The starting design was an antibody Fv modelled against a glutaredoxin from the FCB group of bacteria.

Target sequence: MPKLKLYTKSYCPYCDQARMILESAGVSNYEEISIDGNQLTMRKELFKLTGGRWDVPQAFVDDRYIGDDDDLRRLANTGELSQMLD

Starting design: VH: QVQLQQSGPRLVRPSQTLSLTCAISGDSITSDGIWWSWIRQSPSRGLEWLGRTYHYYKQYNYYAVSVKSRITVNPDTSRNQFTLQLNSVTPEDTALYYCARAKDVSKSEIIFDYWGQGTLVTVSS VL: QSALTQPASVSGSPGQSITISCTGTSSEIIDDSGVSWYQQHPDKAPKVLLYDNSKRPSGVSSRFSGSKSGNTASLTISGLQAEDQADYHCSSLDIYDLQVFGGGTKLTVL

Predicted complex (target, then binder):
């Protein structure tokens, strides 16, 4: 089964939007990876993983980068997100 | 056209609360990706960001560490304005106070693209 | 209370180029983050000059350019003109989403 990973931090309006988008799309079985414990190092790693983004939230399906909360909203609205997770 | 109009007293006594209001026209306090911020300026410290508020689907507030224990920034959606309250002021809080629109341009960068006219607040006995 | 480090003043003659530096800690200027620059003329509010290290808003002259290396951002003004005499401020969003400004640089055109 494809697995969604979501990089987030606490007290983050856009991270909260990503969680709400996933909930509305019926996606409840995802791994949330918080950067709160080591933001500097984890933001540098995120930059490598995304090819240029160090901000959160960022989403991956089976370690393929699929985008931020705006991308998740678009993928959910088009039905592509559910296809990726089937 | 976005305009920010400031109001509030120009003289405040030490230990009192400094209160300023910023009225917004040409935009909404609840706009997505838009924060509303207070910034002050003095000769000794230059520009000093104080805090910002965001109220799109719920309220988020961020405050500078130096004032976190004394500051409140509140949106007023019914009046399309936001306020600064800074408690227990001292003469070190004497500054030119600006409100500003804080636009989130990249989710990791905020710029201040519209500013109020500025209010010079003196804290003195 | 933290501030990004800028020189207090710089000066140049018309036609010359000058550079203003802005240095922060690794938590204030993240290697991959955007630094913004503001120009402030006397008795006026600051105006956005550059963002994302080097991008110019509409209406800003190409004489203004920027770069970042490590934790130091740079603003370069080429073809210096009298109207460039102003205060210049850098700013960034730190890793805790708190805004930080530089101490400001007064540019004098001689």
């Amino acid at each position: 089964m494809p697995k969604l990973k979501l990089y987030t931090k606490s007290y983050c309006p856009y991270c909260d939007q990503a969680r709400m988008i996933l909930e509305s799309a019926g996606v409840s079985n995802y791994e949330e990876i918080s950067i709160d414990g080591n933001q500097l190092t984890m933001r540098k790693e995120l930059f490598k993983l995304t090819g240029g983004r160090w901000d959160v939230p960022q989403a991956f399906v089976d370690d393929r980068y699929i985008g931020d909360d705006d991308d998740l909203r678009r993928l959910a609205n088009t039905g592509e997100l559910s296809q990726m997770l089937d | 056209q976005v305009q920010l109009q400031q109001s509030g007293p120009r003289l405040v006594r030490p230990s009192q609360t400094l209160s300023l209001t910023c009225a917004i026209s040409g935009d909404s306090i609840t706009s997505d990706g838009i924060w509303w911020s207070w910034i002050r300026q003095s000769p000794s410290r230059g520009l000093e960001w104080l805090g910002r508020t965001y109220h799109y689907y719920k309220q988020y507030n961020y405050y500078a560490v130096s004032v976190k224990s004394r500051i409140t920034v509140n949106p007023d959606t019914s009046r399309n304005q936001f306020t600064l309250q800074l408690n227990s002021v001292t003469p070190e809080d004497t500054a030119l106070y600006y409100c500003a629109r804080a636009k989130d341009v990249s989710k990791s960068e905020i710029i201040f693209d519209y500013w109020g006219q500025g209010t010079l607040v003196t804290v003195s006995s | 209370q933290s501030a990004l480090t800028q020189p207090a003043s710089v000066s140049g003659s018309p036609g010359q180029s000058i550079t203003i530096s802005c240095t922060g800690t690794s938590s204030e200027i993240i290697d991959d983050s955007g630094v913004s620059w503001y120009q402030q003329h006397p008795d006026k509010a600051p105006k956005v000059l550059l963002y994302d290290n080097s991008k110019r808003p509409s209406g800003v002259s190409s004489r203004f350019s920027g770069s970042k290396s490590g934790n130091t951002a740079s603003l370069t003004i080429s073809g210096l003109q009298a109207e460039d005499q102003a205060d210049y401020h850098c700013s960034s969003l730190d890793i805790y989403d708190l805004q930080v400004f530089g101490g400001g640089t007064k540019l004098t055109v001689l």

Binder residues carry H: (heavy) or L: (light), target residues have no prefix, and numbering is sequential along each chain. All structures and binding effects here came from computation, not experiment.

The heavy chain covered the target from Tyr11 to Met20, with aromatic rings around Pro13. H:Lys58 formed a salt bridge with Asp16, and H:Lys107 paired with Asp68, Asp69 and Asp70. The light chain met Lys9, Arg43, Phe47 and Trp54.

## Candidate 1

H:Asn61→Asp changed a CDR-H2 residue whose backbone hydrogen-bonded to Tyr11. The mutation was predicted to be severely damaging. No reliable binding pose emerged, so the contacts could not explain the cost of the added charge.

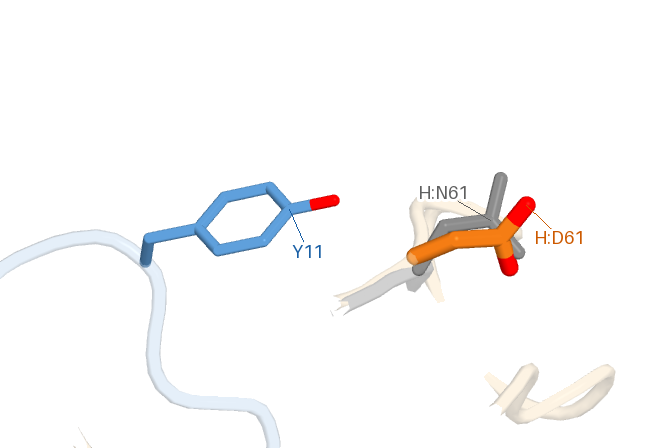
H:Asn61→Asp overlaid on the earlier pose near Tyr11, with the old side chain gray, the new one orange and the target blue. The close-ups each come from a single predicted structure, whose polar contacts are dashed; the description keeps to bonds found in a majority of the models.

## Candidate 2

H:Trp35→Phe + H:Asp104→Ile altered a CDR-H1 ring resting on Pro13 and a CDR-H3 hydrogen-bond partner of Tyr14. The pair was computed to be highly unfavorable, and the binder could not be placed with confidence. Either the smaller ring or the missing carboxylate may have been responsible.

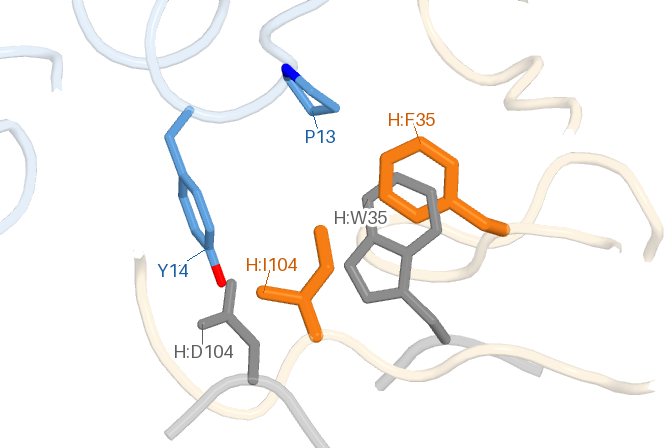
H:Trp35→Phe + H:Asp104→Ile beside Pro13 and Tyr14.

## Candidate 3

H:Ser108→Val + L:Ser33→Met replaced serines in CDR-H3 and CDR-L1 that both touched Trp54. This candidate was predicted to bind more tightly and displaced the start as the best design so far. H:Val108 lay against Asp55, L:Met33 found no consistent partner, and H:Lys107 came near the like-charged Arg53. Valine may have fitted the target loop better, though neither mutation was tried alone.

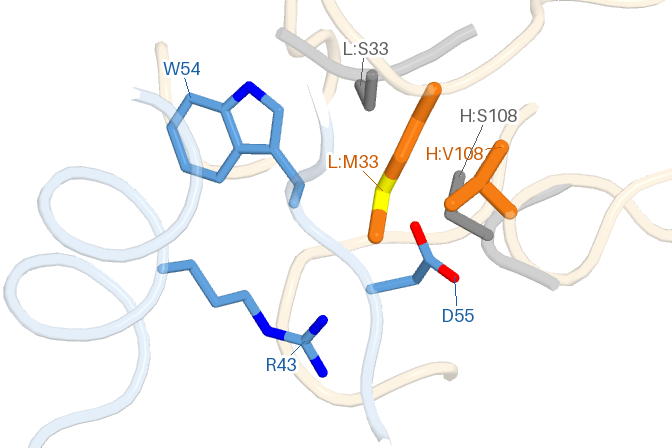
H:Ser108→Val + L:Ser33→Met with Arg43, Trp54 and Asp55.

## Candidate 4

In H:Tyr60→Leu + H:Val108→Asn, the CDR-H2 tyrosine had covered Tyr11, Cys12 and Pro13 and hydrogen-bonded to Asp16, while the valine had touched Asp55. Much weaker binding was predicted. Asparagine still reached Asp55, but leucine lost Cys12 and Asp16. The missing phenol ring probably contributed, even though H:Tyr57 picked up a hydrogen bond to Asp16.

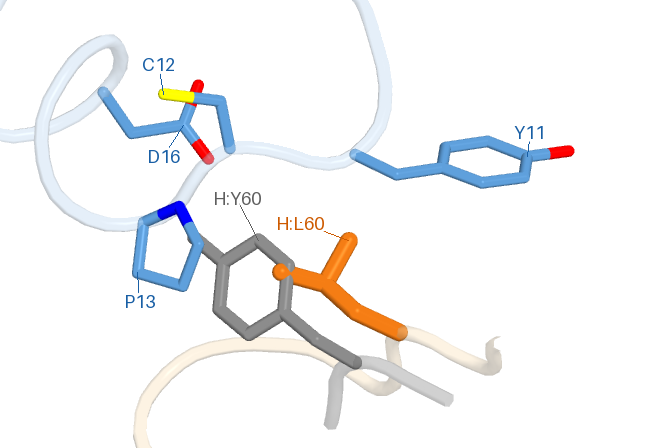
H:Tyr60→Leu with Tyr11, Cys12, Pro13 and Asp16.

## Candidate 5

L:Ile95→Val shortened a CDR-L3 residue that leaned on Leu40 and made a backbone hydrogen bond to Arg43. Predicted to be advantageous, it was carried forward. Both contacts persisted, leaving the gain unexplained, although a smaller branched side chain may sit more easily against this helix.

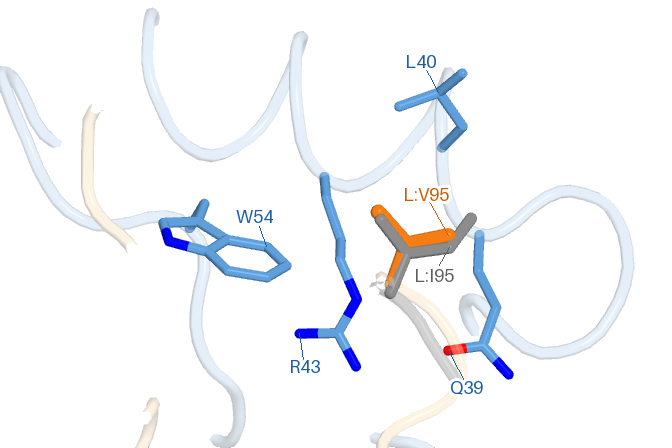
L:Ile95→Val among Gln39, Leu40, Arg43 and Trp54.

## Candidate 6

H:Trp35→Tyr + H:Val108→Thr put hydroxyl-bearing residues at positions that had touched Pro13 and Asp55, respectively. The result was computed to be unfavorable. Threonine contacted Trp54 and Asp55, but tyrosine left Pro13 and only grazed Tyr14, and H:Tyr62 lost a hydrogen bond to Lys9. Poorer coverage of the proline was a plausible cause.

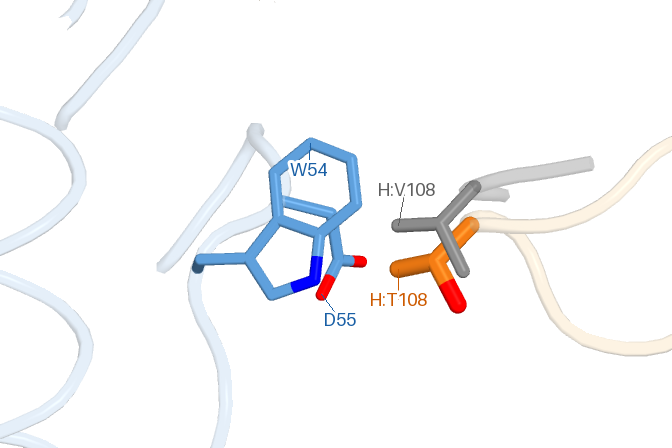
H:Val108→Thr next to Trp54 and Asp55.

## Candidate 7

H:Tyr57→Ile replaced a CDR-H2 ring lying against Gln17 and Met20. The candidate was predicted to bind more weakly. Isoleucine lost Met20 and scarcely reached Gln17, suggesting that it was too short to span this surface.

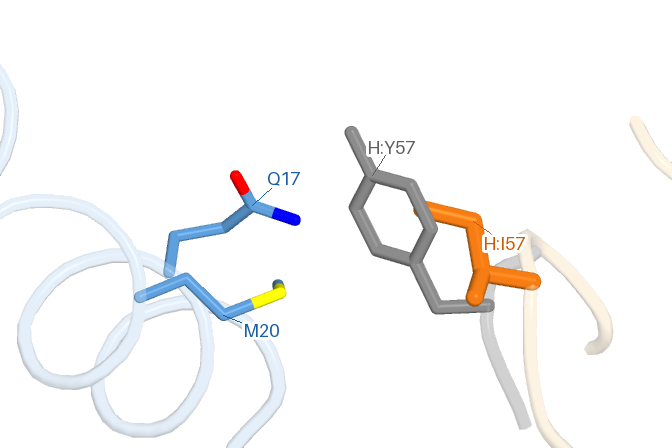
H:Tyr57→Ile near Gln17 and Met20.

## Candidate 8

L:Met33→Ser + L:Tyr96→Asp reverted the methionine, which by now touched Trp54, and replaced a CDR-L3 ring resting on Gln39. Together they were predicted to be damaging. Serine still met Trp54 and aspartate hydrogen-bonded to Gln39, while L:Asp32 lost contact with Trp54. The new hydrogen bond apparently did not repay the loss of nonpolar surface.

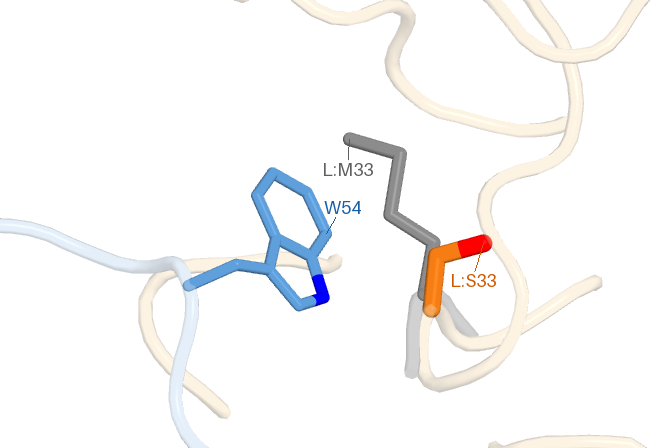
L:Met33→Ser beside Trp54.

## Candidate 9

L:Ile30→Leu + L:Gly34→Pro changed CDR-L1, where the isoleucine had touched Trp54 and the glycine had no lasting target contact. The combination was computed to be favorable and became the best design so far. Leucine settled against Lys44, proline brushed Trp54, and L:Val95 added packing against Arg43. Proline may have stiffened the loop, but its effect could not be separated from that of leucine.

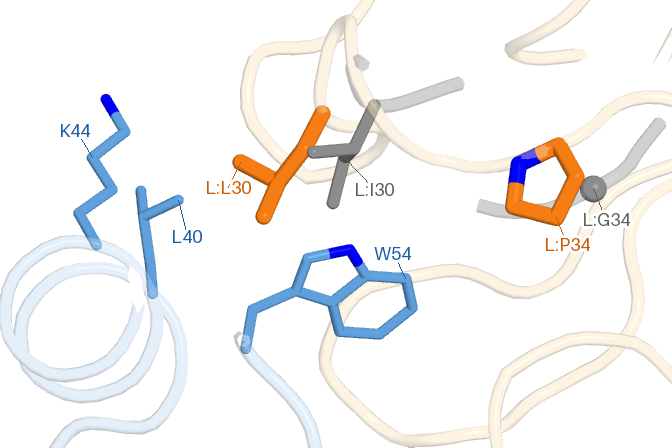
L:Ile30→Leu + L:Gly34→Pro with Leu40, Lys44 and Trp54.

## Candidate 10

H:Trp35→Met exchanged the indole on Pro13 for a flexible chain. This was predicted to be damaging. Methionine made no stable contact, and although H:Tyr56 moved onto Pro13, Tyr14 and Gln17, both H:Tyr60 and H:Tyr62 lost interactions. Tryptophan therefore seemed to support its neighbors as well as cover the proline.

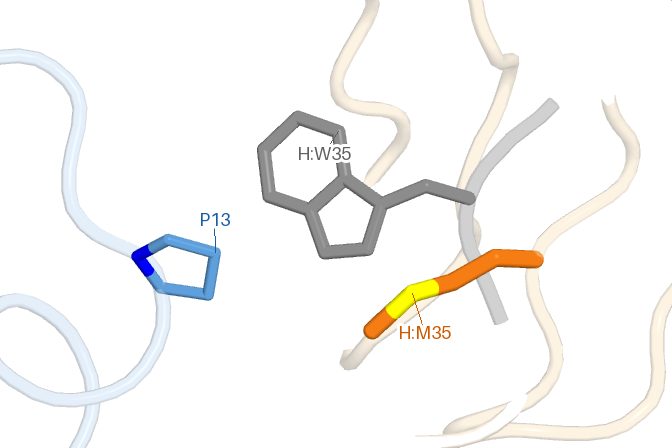
H:Trp35→Met near Pro13.

## Candidate 11

H:Tyr60→His + H:Asp104→Asn altered hydrogen-bond partners of Asp16 and Tyr14, respectively. The candidate was predicted to bind far more weakly. Histidine kept the Asp16 bond and most of the packing, whereas asparagine touched Tyr14 without bonding to it. This hinted that the Tyr14 hydroxyl prefers a charged acceptor, though the smaller ring could also have mattered.

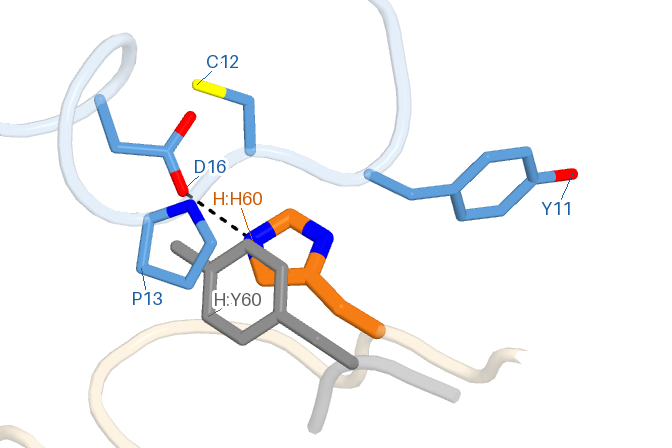
H:Tyr60→His with Tyr11, Cys12, Pro13 and Asp16.

## Candidate 12

H:Val108→Asn + L:Leu30→Lys replaced the valine, now against Trp54 and Asp55, and the leucine on Lys44. These mutations were computed to be strongly unfavorable. Asparagine kept the same neighbors, while lysine had no steady partner. Burying an amide may have been costly, as may adding positive charge near Arg43 and Lys44.

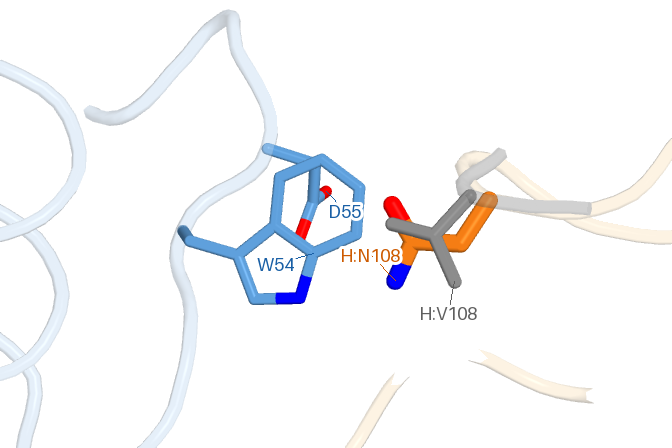
H:Val108→Asn beside Trp54 and Asp55.

## Candidate 13

L:Asp97→Ile replaced a CDR-L3 carboxylate that formed salt bridges with Lys9 and Arg43. It was predicted to be very damaging. Isoleucine nestled against Arg43 and Trp54, but nonpolar contact apparently could not substitute for charge pairing at this basic patch.

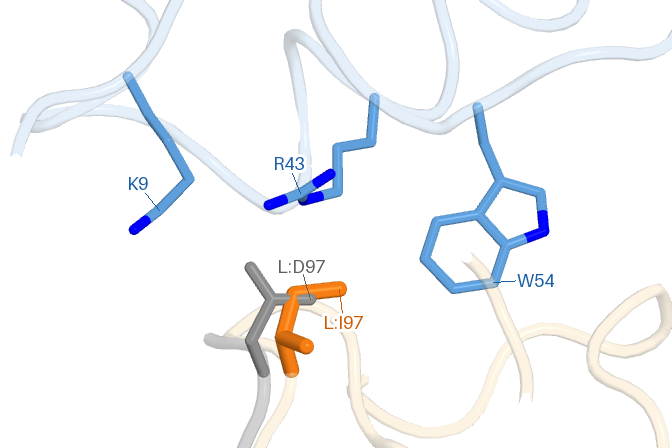
L:Asp97→Ile among Lys9, Arg43 and Trp54.

## Candidate 14

L:Leu30→Pro + L:Tyr96→Ile changed the residues on Lys44 and Gln39. Binding was predicted to be weaker. Proline touched Trp54 instead of Lys44, isoleucine stayed on Gln39, and L:Val95 lost its packing against Arg43. The light chain may thus have covered this helix less fully.

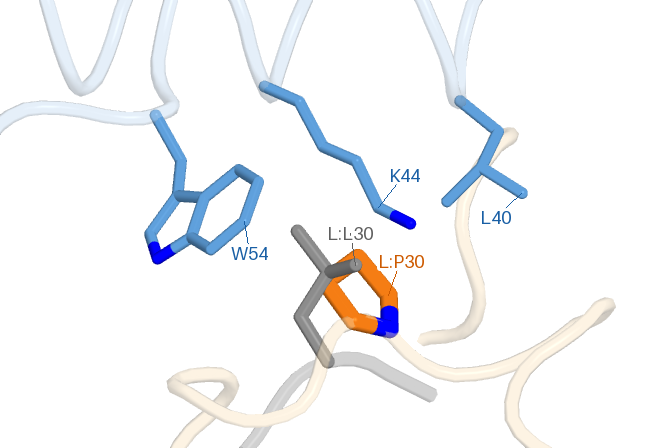
L:Leu30→Pro with Leu40, Lys44 and Trp54.

## Candidate 15

H:Gln59→Gly + H:Val108→Asp altered a CDR-H2 residue with no regular target contact and the valine on Trp54 and Asp55. The pair was computed to be highly unfavorable. Aspartate touched Trp54 but sat close to Asp55, and the hydrogen bonds from H:Asp104 to Tyr14 and H:Tyr62 to Lys9 disappeared. Charge repulsion was a likely contributor, and glycine may also have loosened CDR-H2.

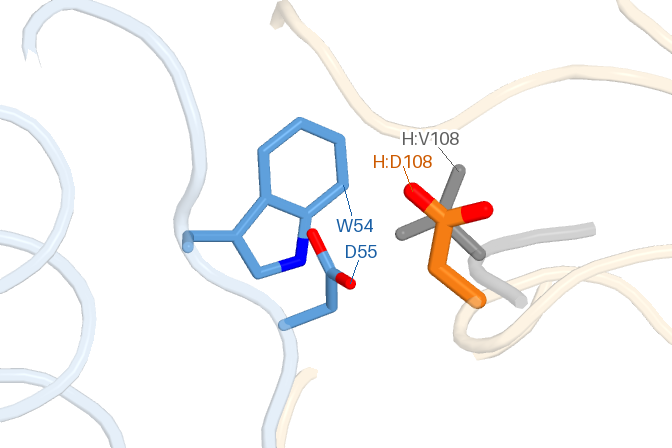
H:Val108→Asp next to Trp54 and Asp55.

## The final design

Candidate 9 was the best overall and was predicted to bind far more tightly than the start, with a confidently modelled interface. It carried H:Ser108→Val + L:Ile30→Leu + L:Ser33→Met + L:Gly34→Pro + L:Ile95→Val.

Final sequence: VH: QVQLQQSGPRLVRPSQTLSLTCAISGDSITSDGIWWSWIRQSPSRGLEWLGRTYHYYKQYNYYAVSVKSRITVNPDTSRNQFTLQLNSVTPEDTALYYCARAKDVSKVEIIFDYWGQGTLVTVSS VL: QSALTQPASVSGSPGQSITISCTGTSSEILDDMPVSWYQQHPDKAPKVLLYDNSKRPSGVSSRFSGSKSGNTASLTISGLQAEDQADYHCSSLDVYDLQVFGGGTKLTVL

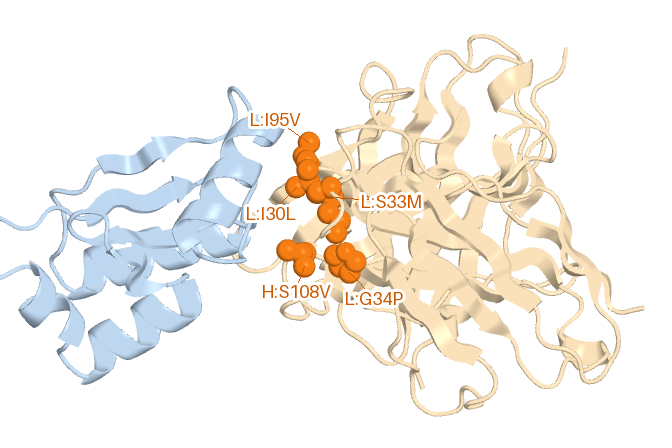
The final complex, with the target pale blue, the binder pale orange and side chains that differ from the start as orange spheres.

The predictions favored large aromatics around Tyr11, Cys12 and Pro13, especially H:Trp35 and H:Tyr60, and tyrosine over isoleucine at nearby H:57. They also favored carboxylates at L:97, between Lys9 and Arg43, and probably at H:104, beside Tyr14. H:Tyr54 and H:Tyr62 completed the aromatic cover, while H:Lys58 and H:Lys107 matched the target's aspartates, though these positions were never varied.

Along the Gln39 to Phe47 helix and the Trp54 loop, the preferred set was largely nonpolar: valines at H:108 and L:95, together with L:Leu30, L:Met33, L:Pro34 and L:Tyr96. Among these, only L:Val95 was assessed alone. The predictions argued against shrinking the heavy-chain aromatics, removing the charge at L:97 or placing aspartate at H:61, and, on the evidence of paired mutations, against polar or acidic residues at H:108 and lysine or proline at L:30.